Side-chain swaps in a minibinder against RecX

The target is the regulatory protein RecX from Actinomycetota, a modulator of the recombination protein RecA. Its binding site spans two helical stretches and the loops that follow them.

Target sequence: MSPRARPDSAPTTPADPAERAREIALRLLTHSSKSEEQLRDGLISRDVDPAIADEIIARFREVDLLDDTALAASIARTRHQERGKSRRAIDQELRRKGFSSDDIGTALDQISVDDEWEAARSLAAKRWSSLNGHDDQVKVRRVVGMLGRKGYSPDLAFGVVKELQRADRADT

Starting design, a three-helix minibinder of 67 residues: MTEEEREVAEELKRQAEEAKSREETKKIKKLYLIFKRKLEKNLTEETIEVFDWFDKKFDELREKFKQ

The predicted pose of the binder on its target:
């Protein structure tokens, strides 16, 4: 609290640890969406007692201010649709953000095997065409490498490249 | 409204009163709309008063930070 506080300061300064924790939690959520674990870590890093942090998280779940299932699903959808990320890459991000294995599994169920293949085909075709002028083995290595960095399995990456190679032979 | 719902509403009001920019207002409004959907499941006179307060407040903030 600043010594320059207004003479008519807010009538309540959060002296109660639970009230302080609630204020901190709401300010953190106002800044950005958070998983329950991210919010818990934010509270603890600001000297909220772990038991009080757990209580606040339970209360916020009750009032729908926290919903890990919905947030994980939203992240998964966005990363796949907007960035072309594979299921594996999205799984790693969600784990890093503290989502449970159950919520991760539910979020990834939105992305079928066919969806993954189509996303990989689209990324690969664009990259493949930009490599006109390179020999075939260079194109294969670079496209497979790009797909690997987006988290696609080697089997899927090589399968997609085989399709592109067949398409090139048909055009010849 | 439950006691927790009242306390969340009061804290969101304080944040809206302290808002200093259009971007901060958007963030507060996003969180408020999630909370509002929860309150709409059990409408009372008290929840309607909260909704009216925020409607007025966000109109004020939109005008204040217009541009």
């Amino acid at each position: 609290m600043s010594p320059r506080a207004r003479p008519d300061s807010a009538p309540t300064t959060p002296a109660d640890p639970a009230e302080r924790a609630r204020e901190i939690a709401l300010r953190l959520l106002t800044h950005s969406s958070k998983s329950e674990e991210q919010l818990r870590d934010g509270l603890i890093s600001r000297d909220v007692d772990p038991a009080i942090a757990d209580e606040i998280i339970a209360r916020f779940r009750e009032v729908d201010l926290l919903d890990d299932t919905a947030l994980a699903a939203s992240i998964a959808r966005t990363r796949h649709q907007e960035r072309g990320k594979s299921r594996r890459a999205i799984d790693q991000e969600l784990r890093r953000k503290g989502f449970s294995s159950d919520d991760i599994g539910t979020a990834l169920d939105q992305i079928s095997v066919d969806d993954e293949w189509e996303a990989a085909r689209s990324l690969a075709a664009k990259r493949w065409s930009s490599l006109n002028g390179h020999d075939d083995q260079v194109k294969v290595r670079r496209v497979v490498g790009m797909l690997g960095r987006k988290g696609y399995s080697p089997d899927l990456a090589f399968g997609v490249v085989k399709e592109l190679q067949r398409a090139d032979r048909a055009d010849t | 409204m439950t006691e927790e719902e009242r306390e969340v509403a009061e804290e969101l009001k304080r944040q809206a009163e302290e808002a200093k920019s259009r971007e901060e207002t958007k963030k507060i409004k996003k969180l408020y709309l999630i909370f509002k959907r929860k309150l709409e499941k059990n409408l009372t006179e008290e929840t309607i008063e909260v909704f009216d307060w925020f409607d007025k407040k966000f109109d004020e903030l939109r005008e204040k930070f217009k541009q």

On the target, the helices supply E19, R22, E23, L26, R27, L29, T30, H31, R59, F60, E62 and V63, and the loops supply S32, S33, D64 and L65. All structures and binding effects here are computed estimates that experiments would have to confirm. Each variant is compared with the working design, meaning the best so far.

1. Hypothetically, would K27T make this binder worse or better at binding the target? Far worse, by prediction. The binder's K27, on helix 2, lies against target T30, and with threonine there the binder cannot be placed reliably. Threonine is short, branches close to the backbone and suits helices poorly, so it may lose both reach and helical support. Lysine stays.

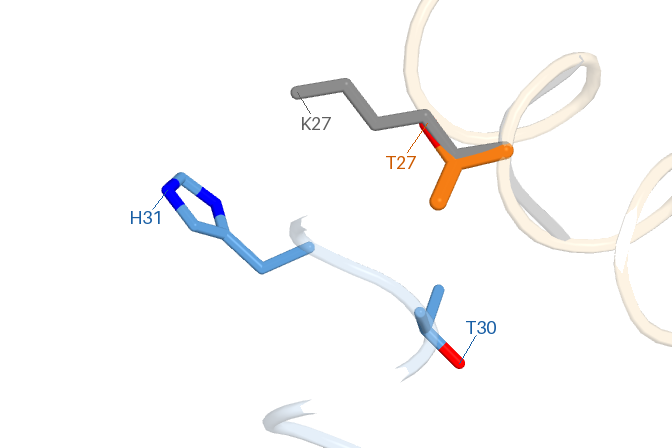
K27T laid onto the earlier design's pose near target T30 and H31, with the old side chain gray, the new one orange and target residues blue. These views use one predicted model apiece and draw its polar contacts as dashes; only those that persist from model to model count as bonds in the text.

2. In which direction would you expect E63K to shift affinity? Neither; predicted affinity is about unchanged. Binder position 63, on helix 3, makes no lasting contact with the target as glutamate or as lysine, which probably explains why reversing its charge matters so little. The swap is not kept.

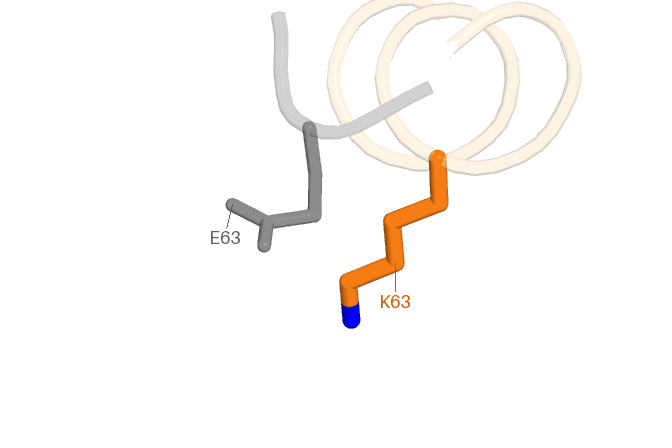
E63K, with no target residue close enough to be drawn.

3. Which word fits the K41Y design's predicted binding, stronger or weaker? Weaker. The binder's K41 forms a salt bridge, a pairing of opposite charges, with target D64. The tyrosine design has no dependable bound arrangement, plausibly because a neutral ring cannot replace that attraction. We keep K41.

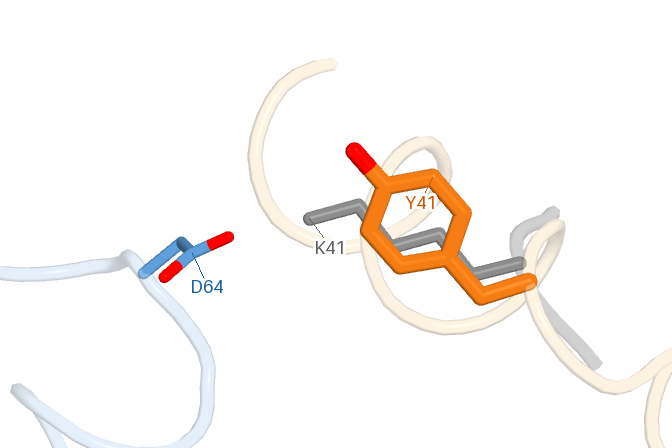
K41Y beside target D64.

4. Would Q15E make for a worse binder or a better one? Worse, the prediction says. The binder's Q15 rests against target R27 and hydrogen-bonds to T30. Glutamate might seem a good partner for the arginine, yet this design's placement becomes uncertain. Perhaps the amide's hydrogen-bond donor matters, or a charge is costly to shield from water here. Q15 remains.

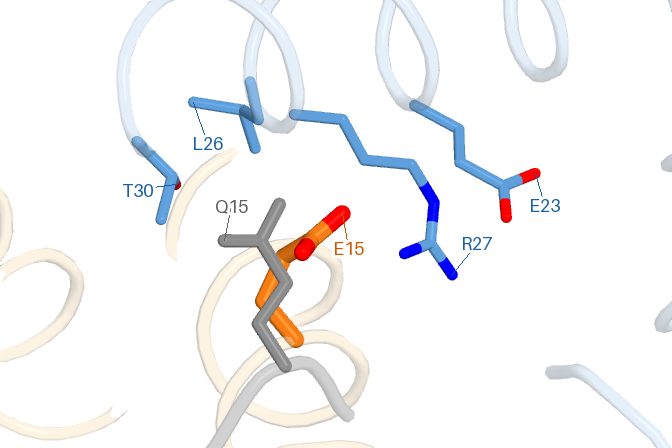
Q15E among target E23, L26, R27 and T30.

5. Which way should K38T move affinity? Downward; a large drop is predicted. The binder's K38 lies along target V63 and D64, and the threonine design finds no convincing fit. Lysine carries a long hydrocarbon stem beneath its charge, and threonine is probably too short to cover the same loop. The swap is dropped.

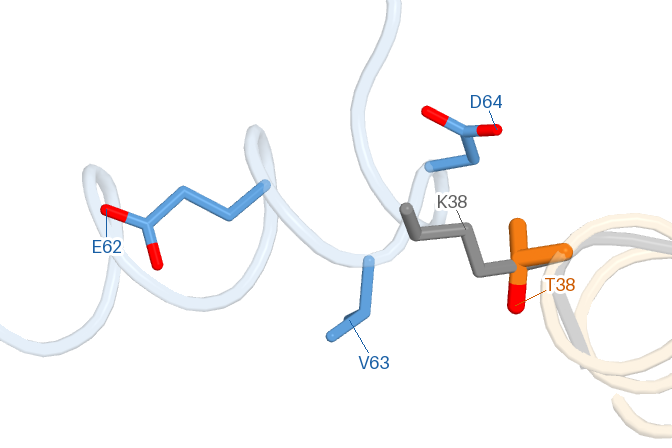
K38T laid onto the earlier design's pose near target E62, V63 and D64.

6. Suppose we make E7Q: is modelled binding worse or better? Better. The binder's E7 touches target R22 and forms a salt bridge with it; glutamine keeps the touch and makes a hydrogen bond instead. Elsewhere, binder L31 loses contact with target T30. These contacts do not readily explain the gain, though binder E4 already pairs with R22, so a second acid may add little. This becomes the working design.

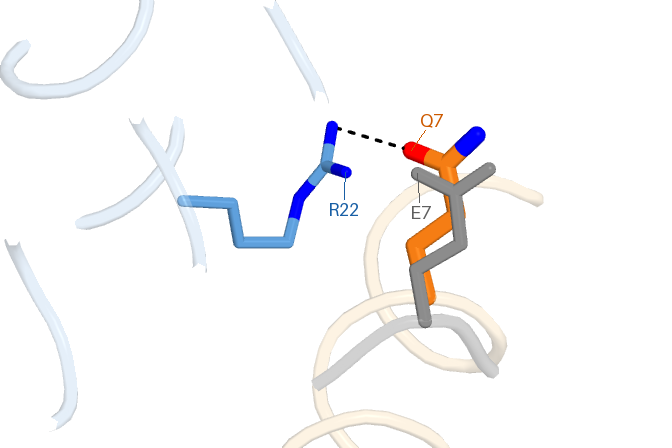
E7Q beside target R22.

7. Can you predict the direction in which E4K shifts affinity? Downward; computed affinity falls steeply. The binder's E4 pairs with target R22 and leans on R59. Lysine would bring a positive charge toward both arginines, and repulsion is a likely reason that no trustworthy complex emerges. E4 stays.

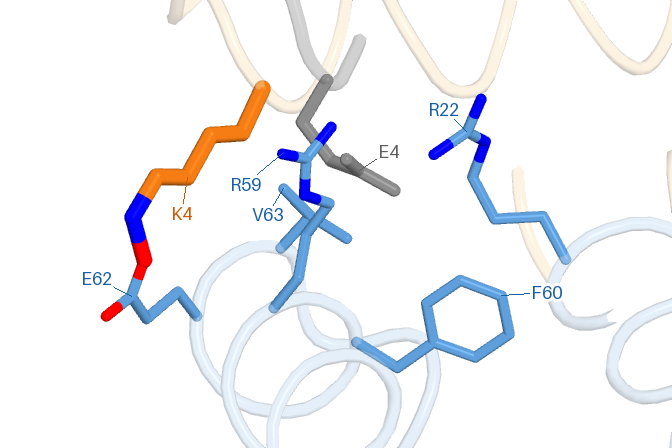
E4K with target R22, R59, F60, E62 and V63.

8. Stronger or weaker: what would you expect of I34M? Weaker, as modelled. The binder's I34 only grazes target D64 and L65, whereas methionine settles against L65. The added contact does not account for the loss, and it reminds us that touching more of the target need not improve a design. Isoleucine is retained.

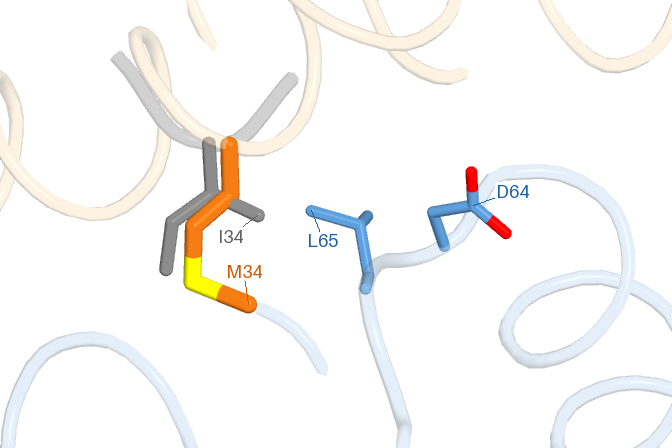
I34M near target D64 and L65.

9. With E7Q now in place, would K27T make binding worse or better? Far worse again, by prediction. The binder's K27 still lies against target T30, and threonine again leaves the binder's position unresolved. The change on helix 1 does not appear to compensate on helix 2, so the working design stands.

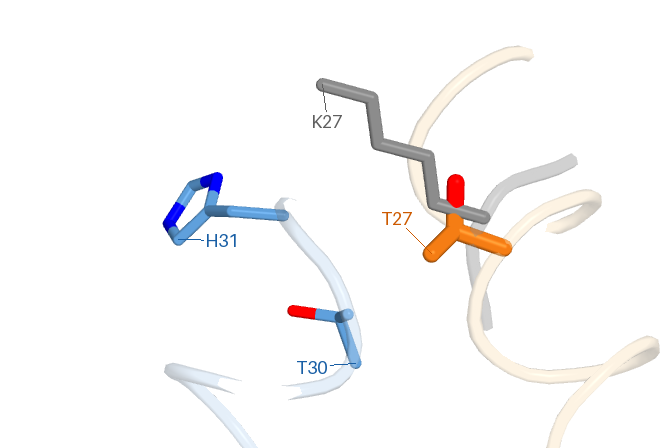
K27T near target T30 and H31.

10. Where does V8M+Q15F+K27M send affinity, up or down? Down; it is predicted to drop. Binder M8 extends valine's contact with target L65 to F60 and V63. F15 keeps target L26 and R27 and adds E23, but gives up the hydrogen bond to T30, while M27 touches T30 as lysine does. Elsewhere, binder E11, L31 and I34 gain packing, and E11's charge no longer crowds target E23, but target R22 loses its salt bridge with E4 and its hydrogen bond with Q7. The polar losses may outweigh the gains, though no single swap can be blamed. None is kept.

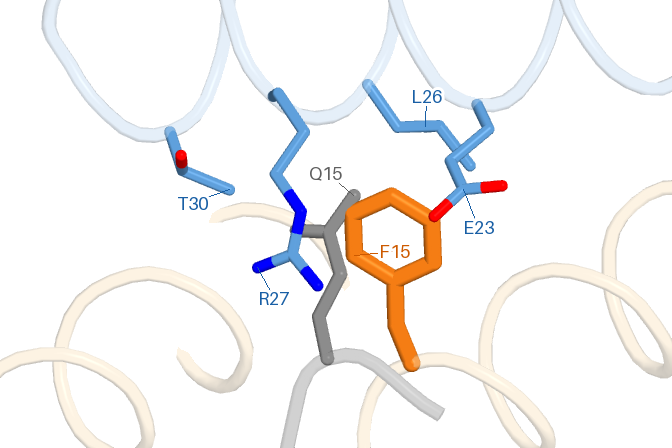
Q15F among target E23, L26, R27 and T30.

11. How would you describe the E11I design's binding, stronger or weaker? Much stronger, as computed. The binder's E11 lies against target E23 and L26, putting one negative charge near another. Isoleucine keeps those neighbours and adds R22, probably relieving repulsion while giving L26 a hydrophobic partner. Binder L31 also regains target T30, although Q15 and E18 lose their contacts with target R27. The working design now carries E7Q+E11I.

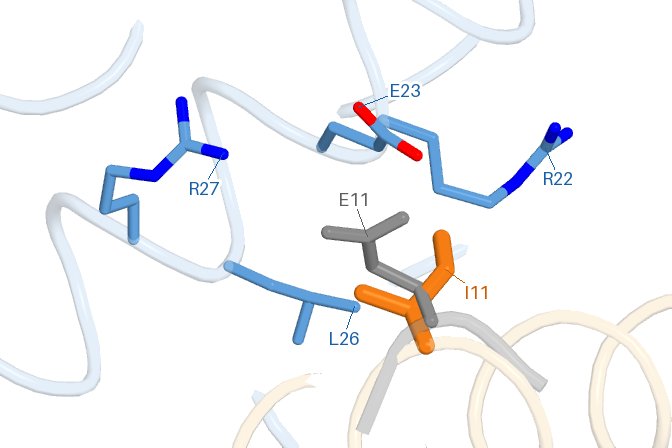
E11I among target R22, E23, L26 and R27.

12. Hypothetically, does F35A leave us with a worse binder or a better one? A far worse one, by prediction. Binder position 35 only brushes target L65 with either side chain. Nearby, binder K41 loses its salt bridge to target D64, and K38 gains a hydrogen bond to the backbone of target E62. Direct contact explains little here; the ring may support the binder's own fold and the placement of helix 2. F35 stays.

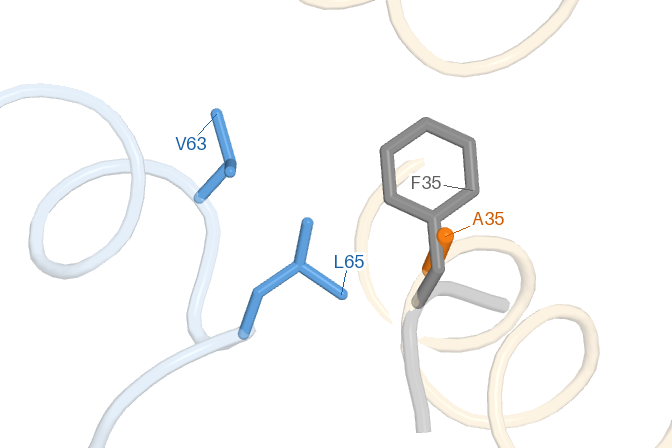
F35A near target V63 and L65.

13. In which direction does K38F push predicted affinity? Neither; it holds about level. The binder's lysine covers target V63 and D64, and phenylalanine covers these along with E62. Set beside K38T, this suggests that the position needs a side chain large enough to reach the loop, with charge optional. The working design keeps K38.

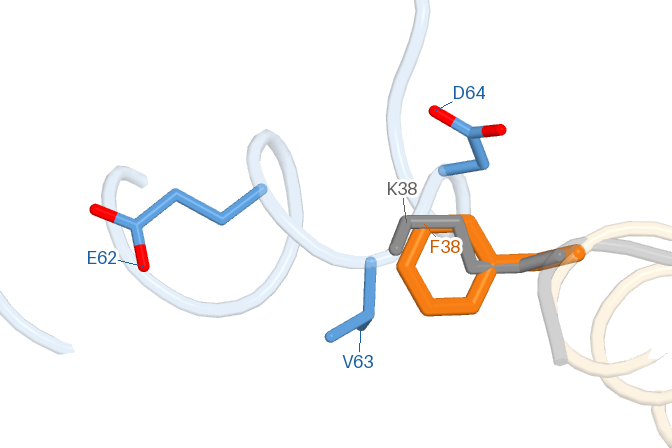
K38F against target E62, V63 and D64.

14. Is stronger or weaker the word for Q7K+I11L+K30R? Stronger, according to the prediction. Binder K7 trades glutamine's hydrogen bond to target R22 for a salt bridge with E19, while still lying against the like-charged R22. L11 touches the same residues as isoleucine. Where K30 has no settled contact, R30 hydrogen-bonds to target S33 and the backbone of L29 and T30. Target L26 gains binder L12 and L31 but loses V8, and binder E4 reaches target V63. The new polar links plausibly help, but this comparison cannot divide the credit. All three swaps enter the working design.

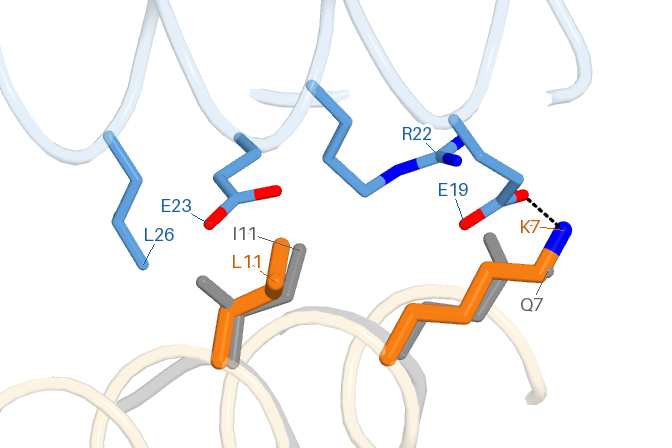
I11L and Q7K with target E19, R22, E23 and L26.

15. Would F35R worsen or improve modelled binding? It worsens it greatly. Arginine makes fuller contact with target L65 than the binder's phenylalanine does, but other binder residues let go: K7 loses its salt bridge to target E19, Q15 its packing against T30, and R30 its hydrogen bond to S33. As with alanine, the losses appear elsewhere, consistent with a structural role for the ring. We keep F35.

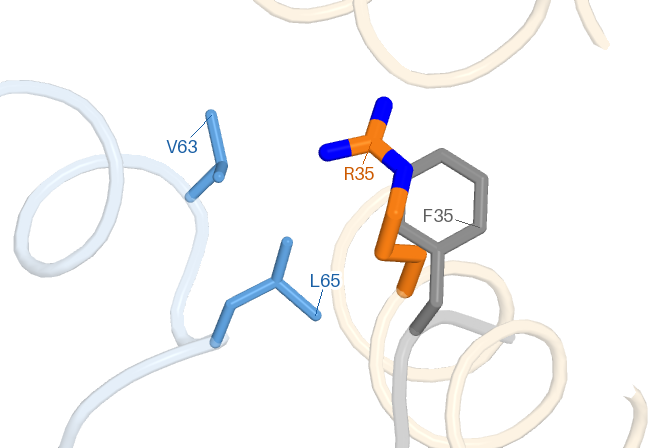
F35R near target V63 and L65.

16. What shift in affinity would you predict for K27L? Essentially none; computed affinity is about the same. Leucine meets target T30 just as the binder's lysine does, and binder V8 regains target L26. Charge therefore seems dispensable here, and threonine's trouble more likely lies in its shortness or its poor fit in a helix. The swap is not carried forward.

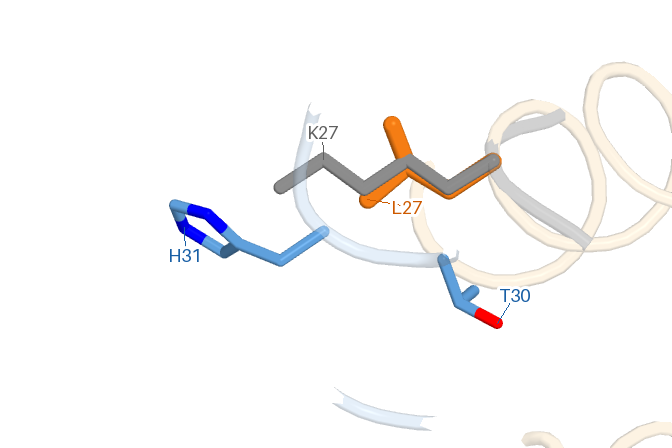
K27L near target T30 and H31.

17. Should the L31R design bind more strongly or more weakly? Far more weakly, as modelled. The binder's L31 nestles among target L26, L29, T30 and L65, a largely hydrophobic patch. With arginine, no credible bound structure appears, probably because a bulky charged group would be buried without a partner. Leucine stays.

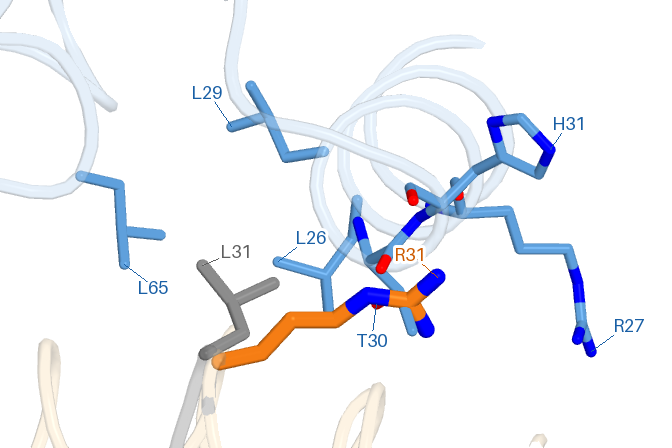
L31R laid onto the earlier design's pose among target L26, R27, L29, T30, H31 and L65.

18. Would R30M make this binder worse or better at holding the target? Worse, by prediction. The binder's R30 hydrogen-bonds to target S33 and the backbone of L29 and T30, whereas methionine makes no persistent contact. Methionine is long but its side chain cannot donate hydrogen bonds, which suggests that arginine's polar head is what contributes. R30 remains.

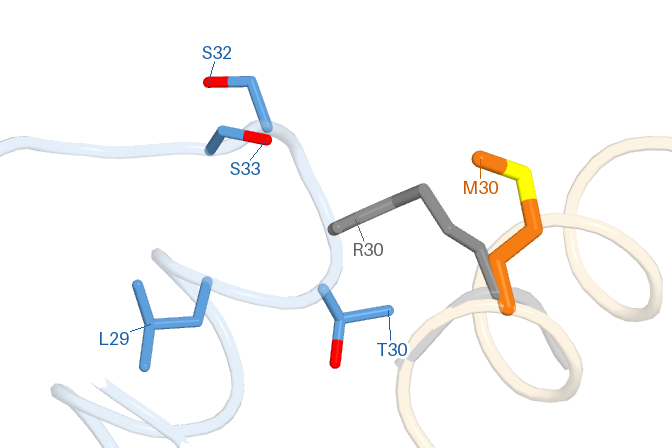
R30M near target L29, T30, S32 and S33.

The best design of the series is the start with E7K+E11L+K30R. It is predicted to bind far better than the start, and its interface is modelled with confidence.

Its sequence: MTEEERKVAELLKRQAEEAKSREETKKIKRLYLIFKRKLEKNLTEETIEVFDWFDKKFDELREKFKQ

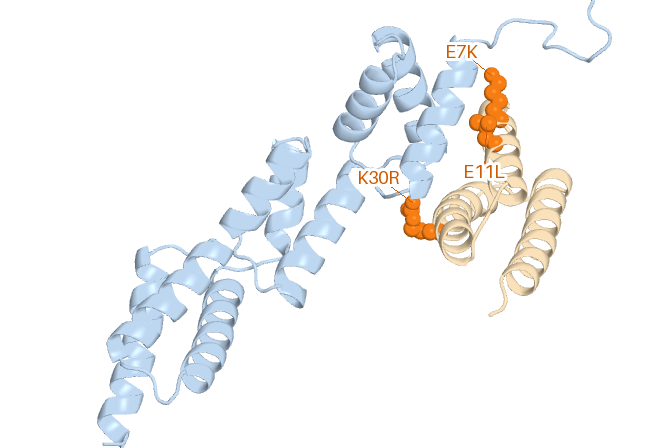
The whole final complex, with the target pale blue, the binder pale orange and the side chains that differ from the start as orange spheres.

So what does RecX want from a binder? At the centre, the predictions favor hydrophobic side chains: leucine at binder position 31 against target L26, L29, T30 and L65, and isoleucine or leucine at position 11 against target R22, E23 and L26. Binder positions 27 and 38 seem to need reach more than charge, with lysine or leucine serving at 27 and lysine or phenylalanine at 38. Phenylalanine is favored at 35, although it scarcely meets the target.

Around that centre, the predictions favor matched polar partners: binder E4 with target R22, binder Q15 with target T30, binder K41 with target D64, and binder R30 with target S33 and the nearby backbone. At binder position 7, glutamine is preferred to glutamate, and the best design has a lysine paired with target E19, though that swap is never tested alone.

The predictions disfavor acids at binder positions 11 and 15, lysine at 4, threonine at 27 or 38, arginine at 31, and alanine or arginine at 35. They also count against methionine at 30 or 34, tyrosine at 41, and extra packing that comes at the expense of existing hydrogen bonds and salt bridges.